# Shaping a nanobody against the histone chaperone Asf1

Asf1 is a eukaryotic chaperone for histones H3 and H4. The site considered here consists of β-strands and a connecting loop, with hydrophobic side chains lying among charged ones.

Target sequence: MAKVHLLNVTVHNNPATFYTPFQFEIHFECLEELQDDLEFKIIYVGSAETVEFDQTLDQIVVDAVPKGQFKFMFQADPPDIAKIPADDAVGVTVVLITASYRQQEFVRVGYYVNNEYDDQELKDNPPAEPKFDKLVRQIAADQPRVTKFKINWDSPNANPEGEAAAADGCTTGQDSEMVEDSSSNGILKNPEIKQEKSLGNTNEELNNTEHI

Starting nanobody sequence: QVQLQESGGGTVQPGGSLKLSCSAAPETYRKLTFMGWFRQAPGQEREFVAGIDLYDGSTYYADSVKGRFTISRDNAMNAVYLQMNSVKAEDTAVYYCAASRIIYLNPDFTRIDYWGQGTQVTVSS

In silico complex, binder last:
Amino acid sequence: MAKVHLLNVTVHNNPATFYTPFQFEIHFECLEELQDDLEFKIIYVGSAETVEFDQTLDQIVVDAVPKGQFKFMFQADPPDIAKIPADDAVGVTVVLITASYRQQEFVRVGYYVNNEYDDQELKDNPPAEPKFDKLVRQIAADQPRVTKFKINWDSPNANPEGEAAAADGCTTGQDSEMVEDSSSNGILKNPEIKQEKSLGNTNEELNNTEHI
Amino acid sequence: QVQLQESGGGTVQPGGSLKLSCSAAPETYRKLTFMGWFRQAPGQEREFVAGIDLYDGSTYYADSVKGRFTISRDNAMNAVYLQMNSVKAEDTAVYYCAASRIIYLNPDFTRIDYWGQGTQVTVSS
Repeated sequence: MAKVHLLNVTVHNNPATFYTPFQFEIHFECLEELQDDLEFKIIYVGSAETVEFDQTLDQIVVDAVPKGQFKFMFQADPPDIAKIPADDAVGVTVVLITASYRQQEFVRVGYYVNNEYDDQELKDNPPAEPKFDKLVRQIAADQPRVTKFKINWDSPNANPEGEAAAADGCTTGQDSEMVEDSSSNGILKNPEIKQEKSLGNTNEELNNTEHI
Repeated sequence: QVQLQESGGGTVQPGGSLKLSCSAAPETYRKLTFMGWFRQAPGQEREFVAGIDLYDGSTYYADSVKGRFTISRDNAMNAVYLQMNSVKAEDTAVYYCAASRIIYLNPDFTRIDYWGQGTQVTVSS
């Protein structure tokens, strides 16, 4: 039984320059007092081809979380451009917001992020080295991709880094990146009305599933 | 290590005014959602005075100070201010700046991540 529900994510600083901090307003609910820390991360996917270029932009660890509803402004500096492959700098990528308990990720919210030049000459003749200071960042804020994972809420996780690998190896889905059908707006603007919303899956591997 | 710096305490006459300020380092302030003030009189428990949501500017006041105290923020200075007007003897206390990364939406503010060292306010004739 999930002890934490992510109620809503509101995207701020959008559209913006590439160097503008990411800013997400997070609302969540704890259904009972937590015995361990709650952890949130913002992750920028530097290349869709491999996790090697994922950058954790910020992380917040919250201890002593009582029962109730909470909000915070989750802000992160932009990614380190030196770690972004030049071929992936312009165009569409992903930013992820994750929440974990006892080193087990229980929810992941993904947004498509489009980085494009606004200058017509740069659009027509894109340079081989990306001009990040000329990119306009657009987050697809009204199309979140929500994935929920079942975790063990009642026991300390003695093997945190092995959970994803072991679960992948033992579950027939070969998904270190859990794929679930898009199930709801429960995290969106109306947290007390949990409506389903299907995300068009233009990537060949991702589906959202159920509502928790 | 001190994350919050209070200033502005001192002695004030009944009915007078005083302004407290609290600042945070820029890297700390950017991650905060809430700042506010608590106070503790001798022999009393620490009590909430006023608070402000650093993003949307919503303000919160204890009933005992409502209408007399005003909290405000200055995001450019990474600071919040407590304007204390029409002060009374019962306002005498050490005032502590308080900050949190998370706001408890229902019901009150029970979680504080950072405390200042405190500044004395004395209301006397």

All structures and effects on binding come from predicted complexes and the scoring of their interfaces, not from measurement. Each candidate makes one replacement in the parent, meaning the best design so far.

Initially, the binder's CDR3 loop pairs with the backbone of target Gln69 and Lys71 and covers target Val62, Phe70 and Phe72. CDR1 reaches target Asp58, Phe72 and Met73, while CDR2 meets target Lys71 and Met73.

## CDR3 along the target strands

Replacing binder Ile102 with Leu leaves predicted affinity about the same. Leucine keeps the packing against target Val62, Phe70 and Phe72 and, in a shifted pose, adds target Phe28. The patch seems to accept either aliphatic shape, and the parent keeps Ile102.

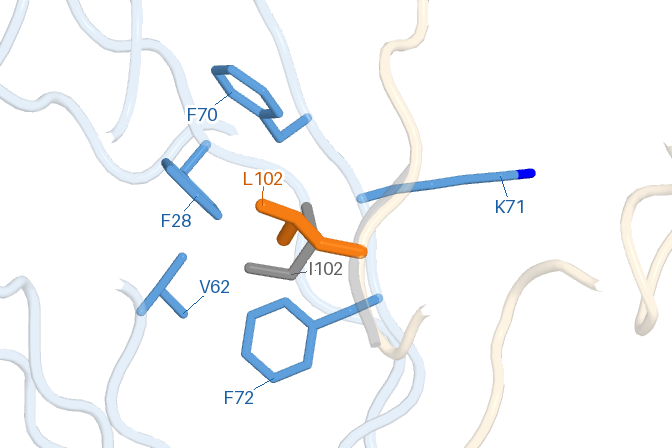
Ile102 to Leu, with the old side chain gray, the new one orange, and target Phe28, Val62, Phe70 and Phe72 blue. Throughout, dashed lines are the polar contacts of just the one model drawn; only those that persist from model to model count as bonds in the text.

Binder Leu105 to Asp scores below the parent. Leucine makes a backbone hydrogen bond with target Gln69 and lies against that residue, Phe70 and Lys71. The aspartate candidate cannot be placed reliably; a short, charged group is probably a poor substitute for this nonpolar cover.

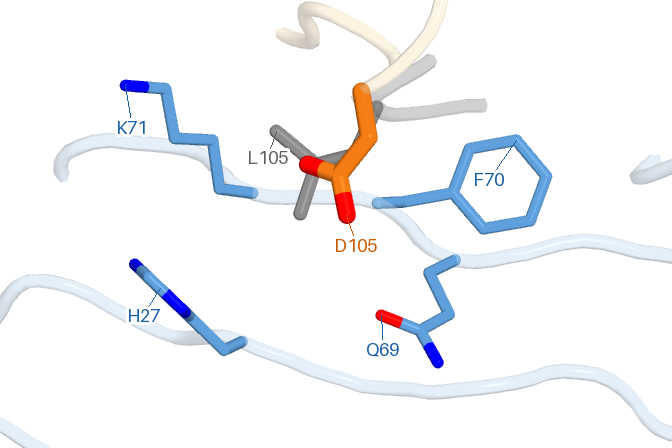
Leu105 to Asp beside target His27, Gln69, Phe70 and Lys71.

Binder Arg101 to Ser is expected to reduce affinity. Arginine rests on target Ile60, a reminder that its long side chain offers packing as well as charge. Serine may be too short to do this, although its placement is uncertain.

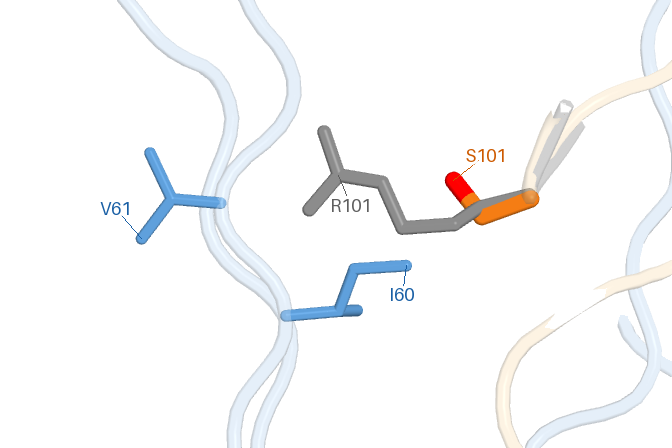
Arg101 to Ser, overlaid on the parent's pose near target Ile60 and Val61.

With binder Arg101 to Phe, the modelled interface deteriorates. A ring might seem a natural partner for target Ile60, yet no dependable pose emerges. Hydrophobic bulk alone apparently cannot stand in for the flexible arginine.

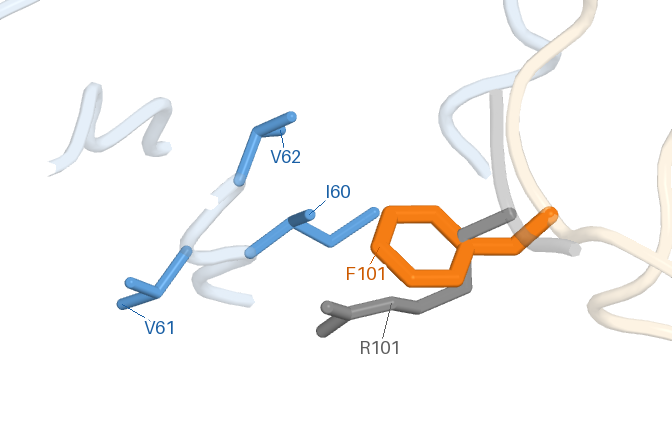
Arg101 to Phe beside target Ile60, Val61 and Val62.

Changing binder Ile103 to Trp lowers predicted affinity. Isoleucine pairs backbone to backbone with target Lys71 and also packs against it. The new contacts are uncertain, but β-branched residues favor an extended strand, and tryptophan may support that shape less well.

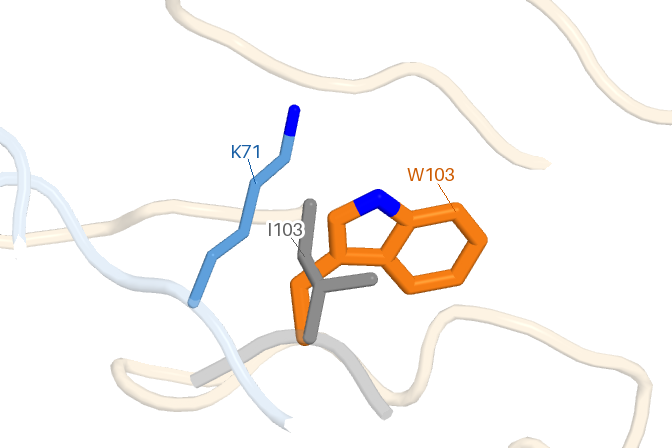
Ile103 to Trp, overlaid on the parent's pose at target Lys71.

Binder Arg101 to Glu scores far below the parent. The arginine that lies on target Ile60 gives way to an acid, and the model finds no convincing arrangement. Since the site includes target Asp58 and Asp63, charge repulsion is a plausible reason for the large penalty.

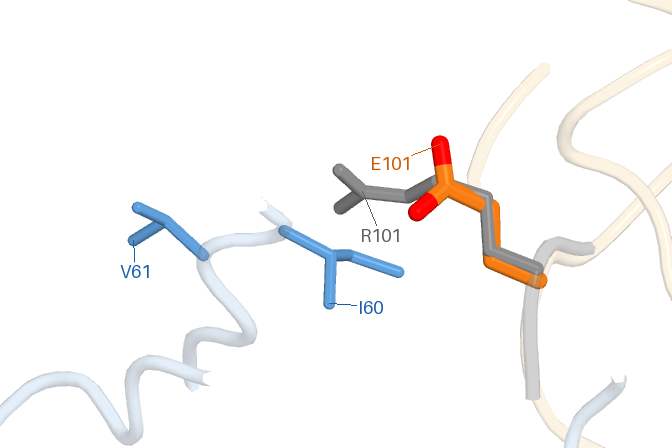
Arg101 to Glu, overlaid on the parent's pose near target Ile60 and Val61.

## The target loop and the adjoining hydrophobic patch

Binder Arg111 to Lys, later in CDR3, scores about level with the parent and is not kept. Arginine forms a salt bridge with target Asp63 and a hydrogen bond to its backbone, whereas lysine only grazes target Asp63 and Ala64. The pose moves, and binder Tyr104 loses its contacts with target Lys67 and Gly68. These loop contacts may therefore contribute little overall.

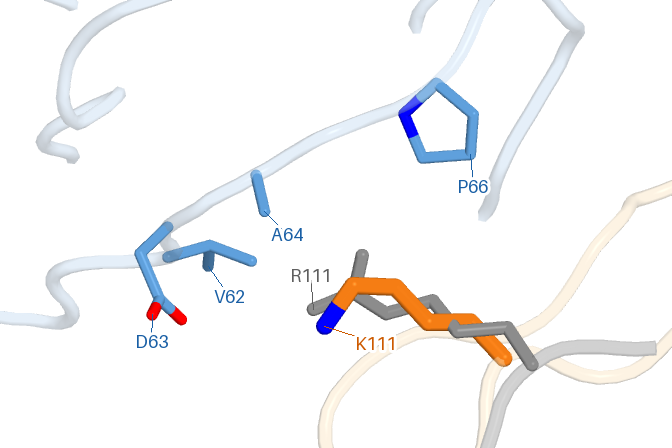
Arg111 to Lys near target Asp63 and Ala64, with the parent overlaid on the new pose.

Binder Ile102 to Glu is expected to reduce affinity sharply. Isoleucine sits among target Val62, Phe70 and Phe72, and the glutamate candidate has no trustworthy pose. A carboxylate there would presumably shed water without gaining a polar partner.

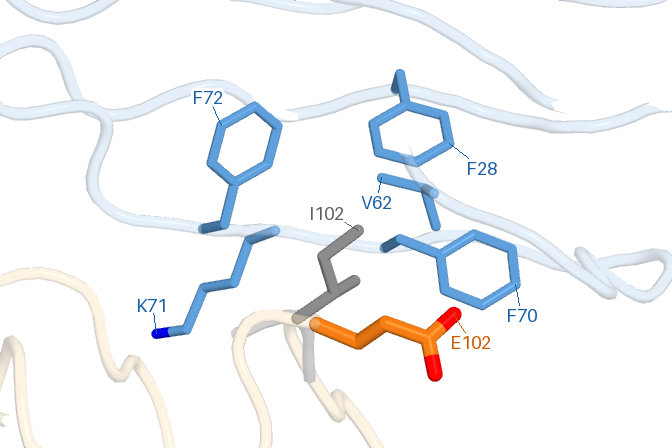
Ile102 to Glu, overlaid on the parent's pose among target Phe28, Val62, Phe70 and Phe72.

For binder Ile102 to Tyr, the modelled interface deteriorates greatly. Although isoleucine's partners include target Phe70 and Phe72, the model cannot settle the aromatic candidate against them. The patch may lack room for the ring or a partner for its hydroxyl.

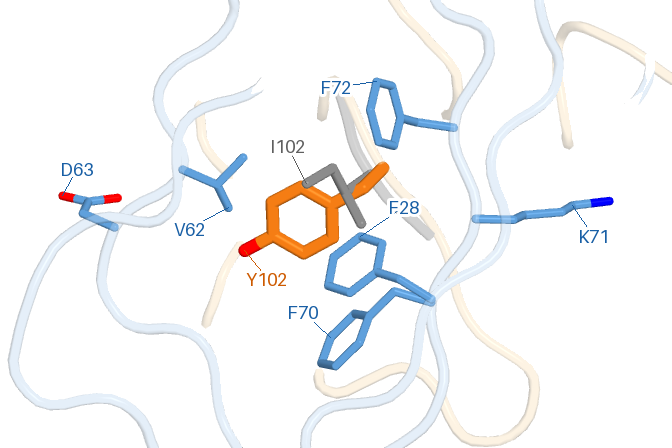
Ile102 to Tyr, overlaid on the parent's pose among target Phe28, Val62, Phe70 and Phe72.

## CDR1 and CDR3 across the strands

In CDR1, binder Lys31 to Asn brings a large drop in predicted affinity. Lysine forms a salt bridge with target Asp58. Asparagine is neutral and shorter, so it may fail to engage that acid, though the predicted complex is too uncertain to show this.

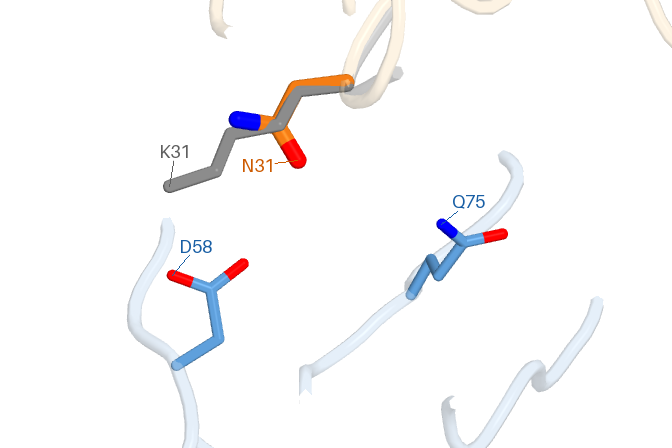
Lys31 to Asn, overlaid on the parent's pose near target Asp58 and Gln75.

Binder Ile103 to Tyr scores below the parent. The backbone hydrogen bond with target Lys71 survives, but the packing against it does not. As the pose shifts, binder Arg30 gains a backbone hydrogen bond to target Gln75, while binder Arg111 loses its bond to the backbone of target Asp63. Backbone pairing alone seems insufficient at position 103.

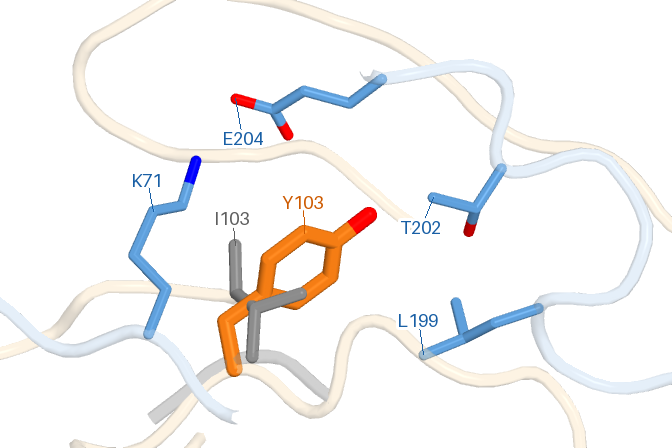
Ile103 to Tyr near target Lys71, with the parent overlaid on the new pose.

The modelled interface deteriorates when binder Arg101 changes to Met. Packing on target Ile60 gives way to glancing contact with target Val61 and Phe72. In the altered pose, binder Arg30 takes over from Lys31 in the salt bridge to target Asp58, and binder Tyr55 meets target Gln23. These gains apparently do not cover the losses.

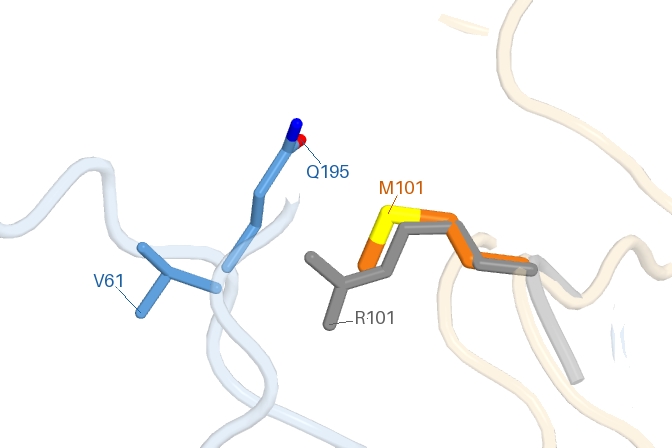
Arg101 to Met near target Val61 and Gln195, with the parent overlaid on the new pose.

## Along target Phe70 to Met73

Binder Tyr104 to Gln, in CDR3, is expected to enhance affinity greatly, and this candidate becomes the parent. Tyrosine hydrogen-bonds to the backbone of target Lys67 and lies against target Gly68 and Phe70. Glutamine keeps only the Phe70 packing, in a shifted pose. The contacts do not explain the gain; perhaps a slimmer, more flexible side chain lets CDR3 settle better.

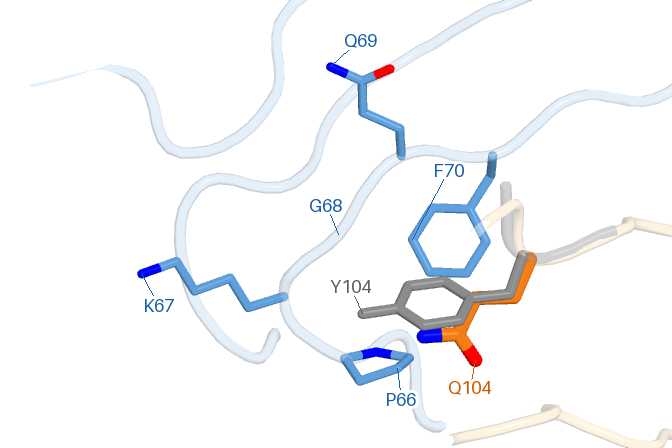
Tyr104 to Gln beside target Lys67, Gly68 and Phe70.

On this new background, binder Ile103 to Trp scores below the parent. Tryptophan retains both the backbone bond and the packing with target Lys71, and binder Ile102 gains contact with target Phe28. Contacts alone do not account for the decline, which is consistent with a preference for β-branching here.

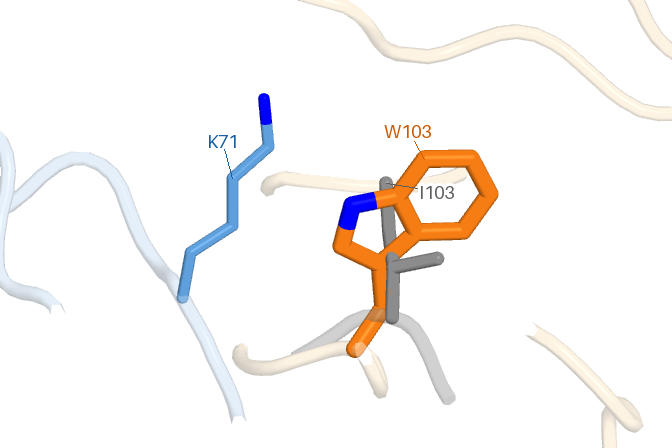
Ile103 to Trp at target Lys71, with the parent overlaid on the new pose.

With binder Thr33 to Asn, in CDR1, the modelled interface improves, and the replacement is carried forward alongside Gln104. Asparagine preserves threonine's packing on target Phe72 and its hydrogen bond to the backbone of target Met73. It also packs against Met73, which plausibly supplies the benefit.

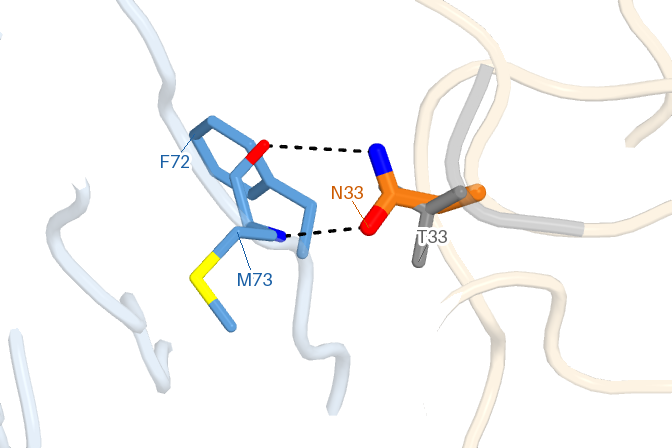
Thr33 to Asn beside target Phe72 and Met73.

## Along target Asp58 to Val62

Binder Ile102 to Leu makes little difference to this parent's predicted affinity, so isoleucine stays. The pose shifts, and leucine again adds target Phe28 to the contacts with Val62, Phe70 and Phe72. Touching more residues need not mean fitting better.

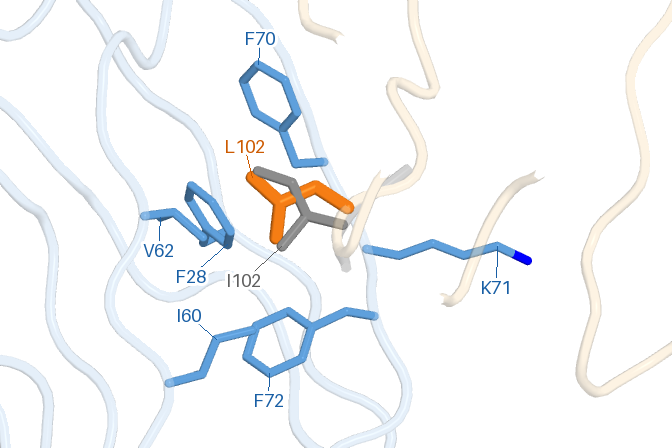
Ile102 to Leu among target Phe28, Val62, Phe70 and Phe72.

Binder Lys31 to His scores on a par with the parent, which retains lysine. The salt bridge with target Asp58 becomes a hydrogen bond plus packing against the same residue. Taken with the asparagine result, this suggests that engaging Asp58 matters more than forming a salt bridge specifically.

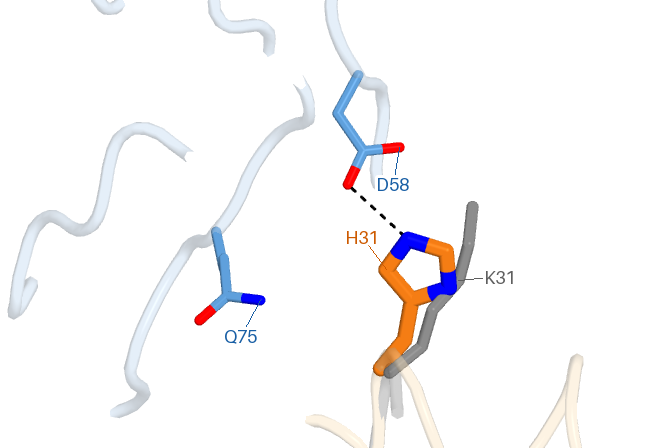
Lys31 to His near target Asp58 and Gln75.

Predicted affinity holds roughly steady with binder Arg101 to Leu, which is not adopted. In this parent, arginine lies on target Ile60 and hydrogen-bonds to the backbone of target Val61. Leucine gives up that bond but packs on both Ile60 and Val62, perhaps in compensation. The other replacements at 101 use a different parent, so comparing them with leucine needs caution.

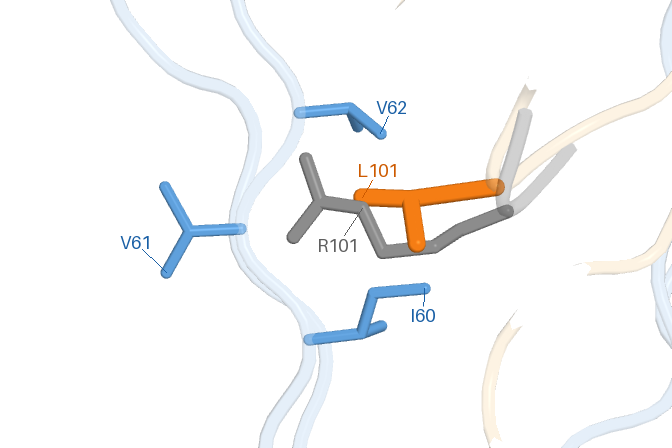
Arg101 to Leu beside target Ile60, Val61 and Val62.

## The whole interface

The best design combines Tyr104 to Gln with Thr33 to Asn. It scores far above the starting nanobody, and its interface is predicted with confidence.

Final sequence: QVQLQESGGGTVQPGGSLKLSCSAAPETYRKLNFMGWFRQAPGQEREFVAGIDLYDGSTYYADSVKGRFTISRDNAMNAVYLQMNSVKAEDTAVYYCAASRIIQLNPDFTRIDYWGQGTQVTVSS

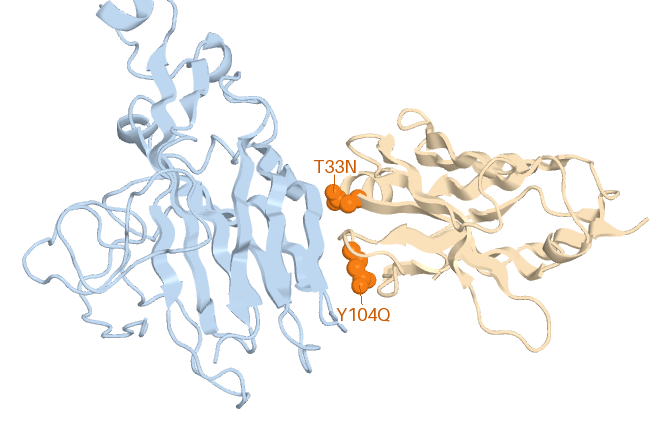
The final complex, with the target pale blue, the binder pale orange, and binder Asn33 and Gln104 as orange spheres.

The predictions favor a CDR3 whose Ile103 and Leu105 pair with the backbone of target Lys71 and Gln69, with Ile or Leu at 102 covering target Val62, Phe70 and Phe72. They prefer Gln to Tyr at binder position 104. At 101 they favor a side chain that packs on target Ile60: Arg or, in the final background, Leu.

In CDR1, the models favor Lys or His at 31 to engage target Asp58, and Asn at 33 against target Phe72 and Met73. In CDR2, Asp53 and Asp56 form salt bridges with target Lys71 and Tyr55 rests on target Met73, although no replacement tests their importance. Binder Arg111 meets target Val62, Asp63 and Pro66, but Lys does about as well in the starting background. Binder Asp113 lies near target Asp63, a possible repulsion that is also untested.

The predictions disfavor acids at binder positions 101, 102 and 105, the aromatic replacements tried at 101 to 103, Ser or Met at 101, and Asn at 31.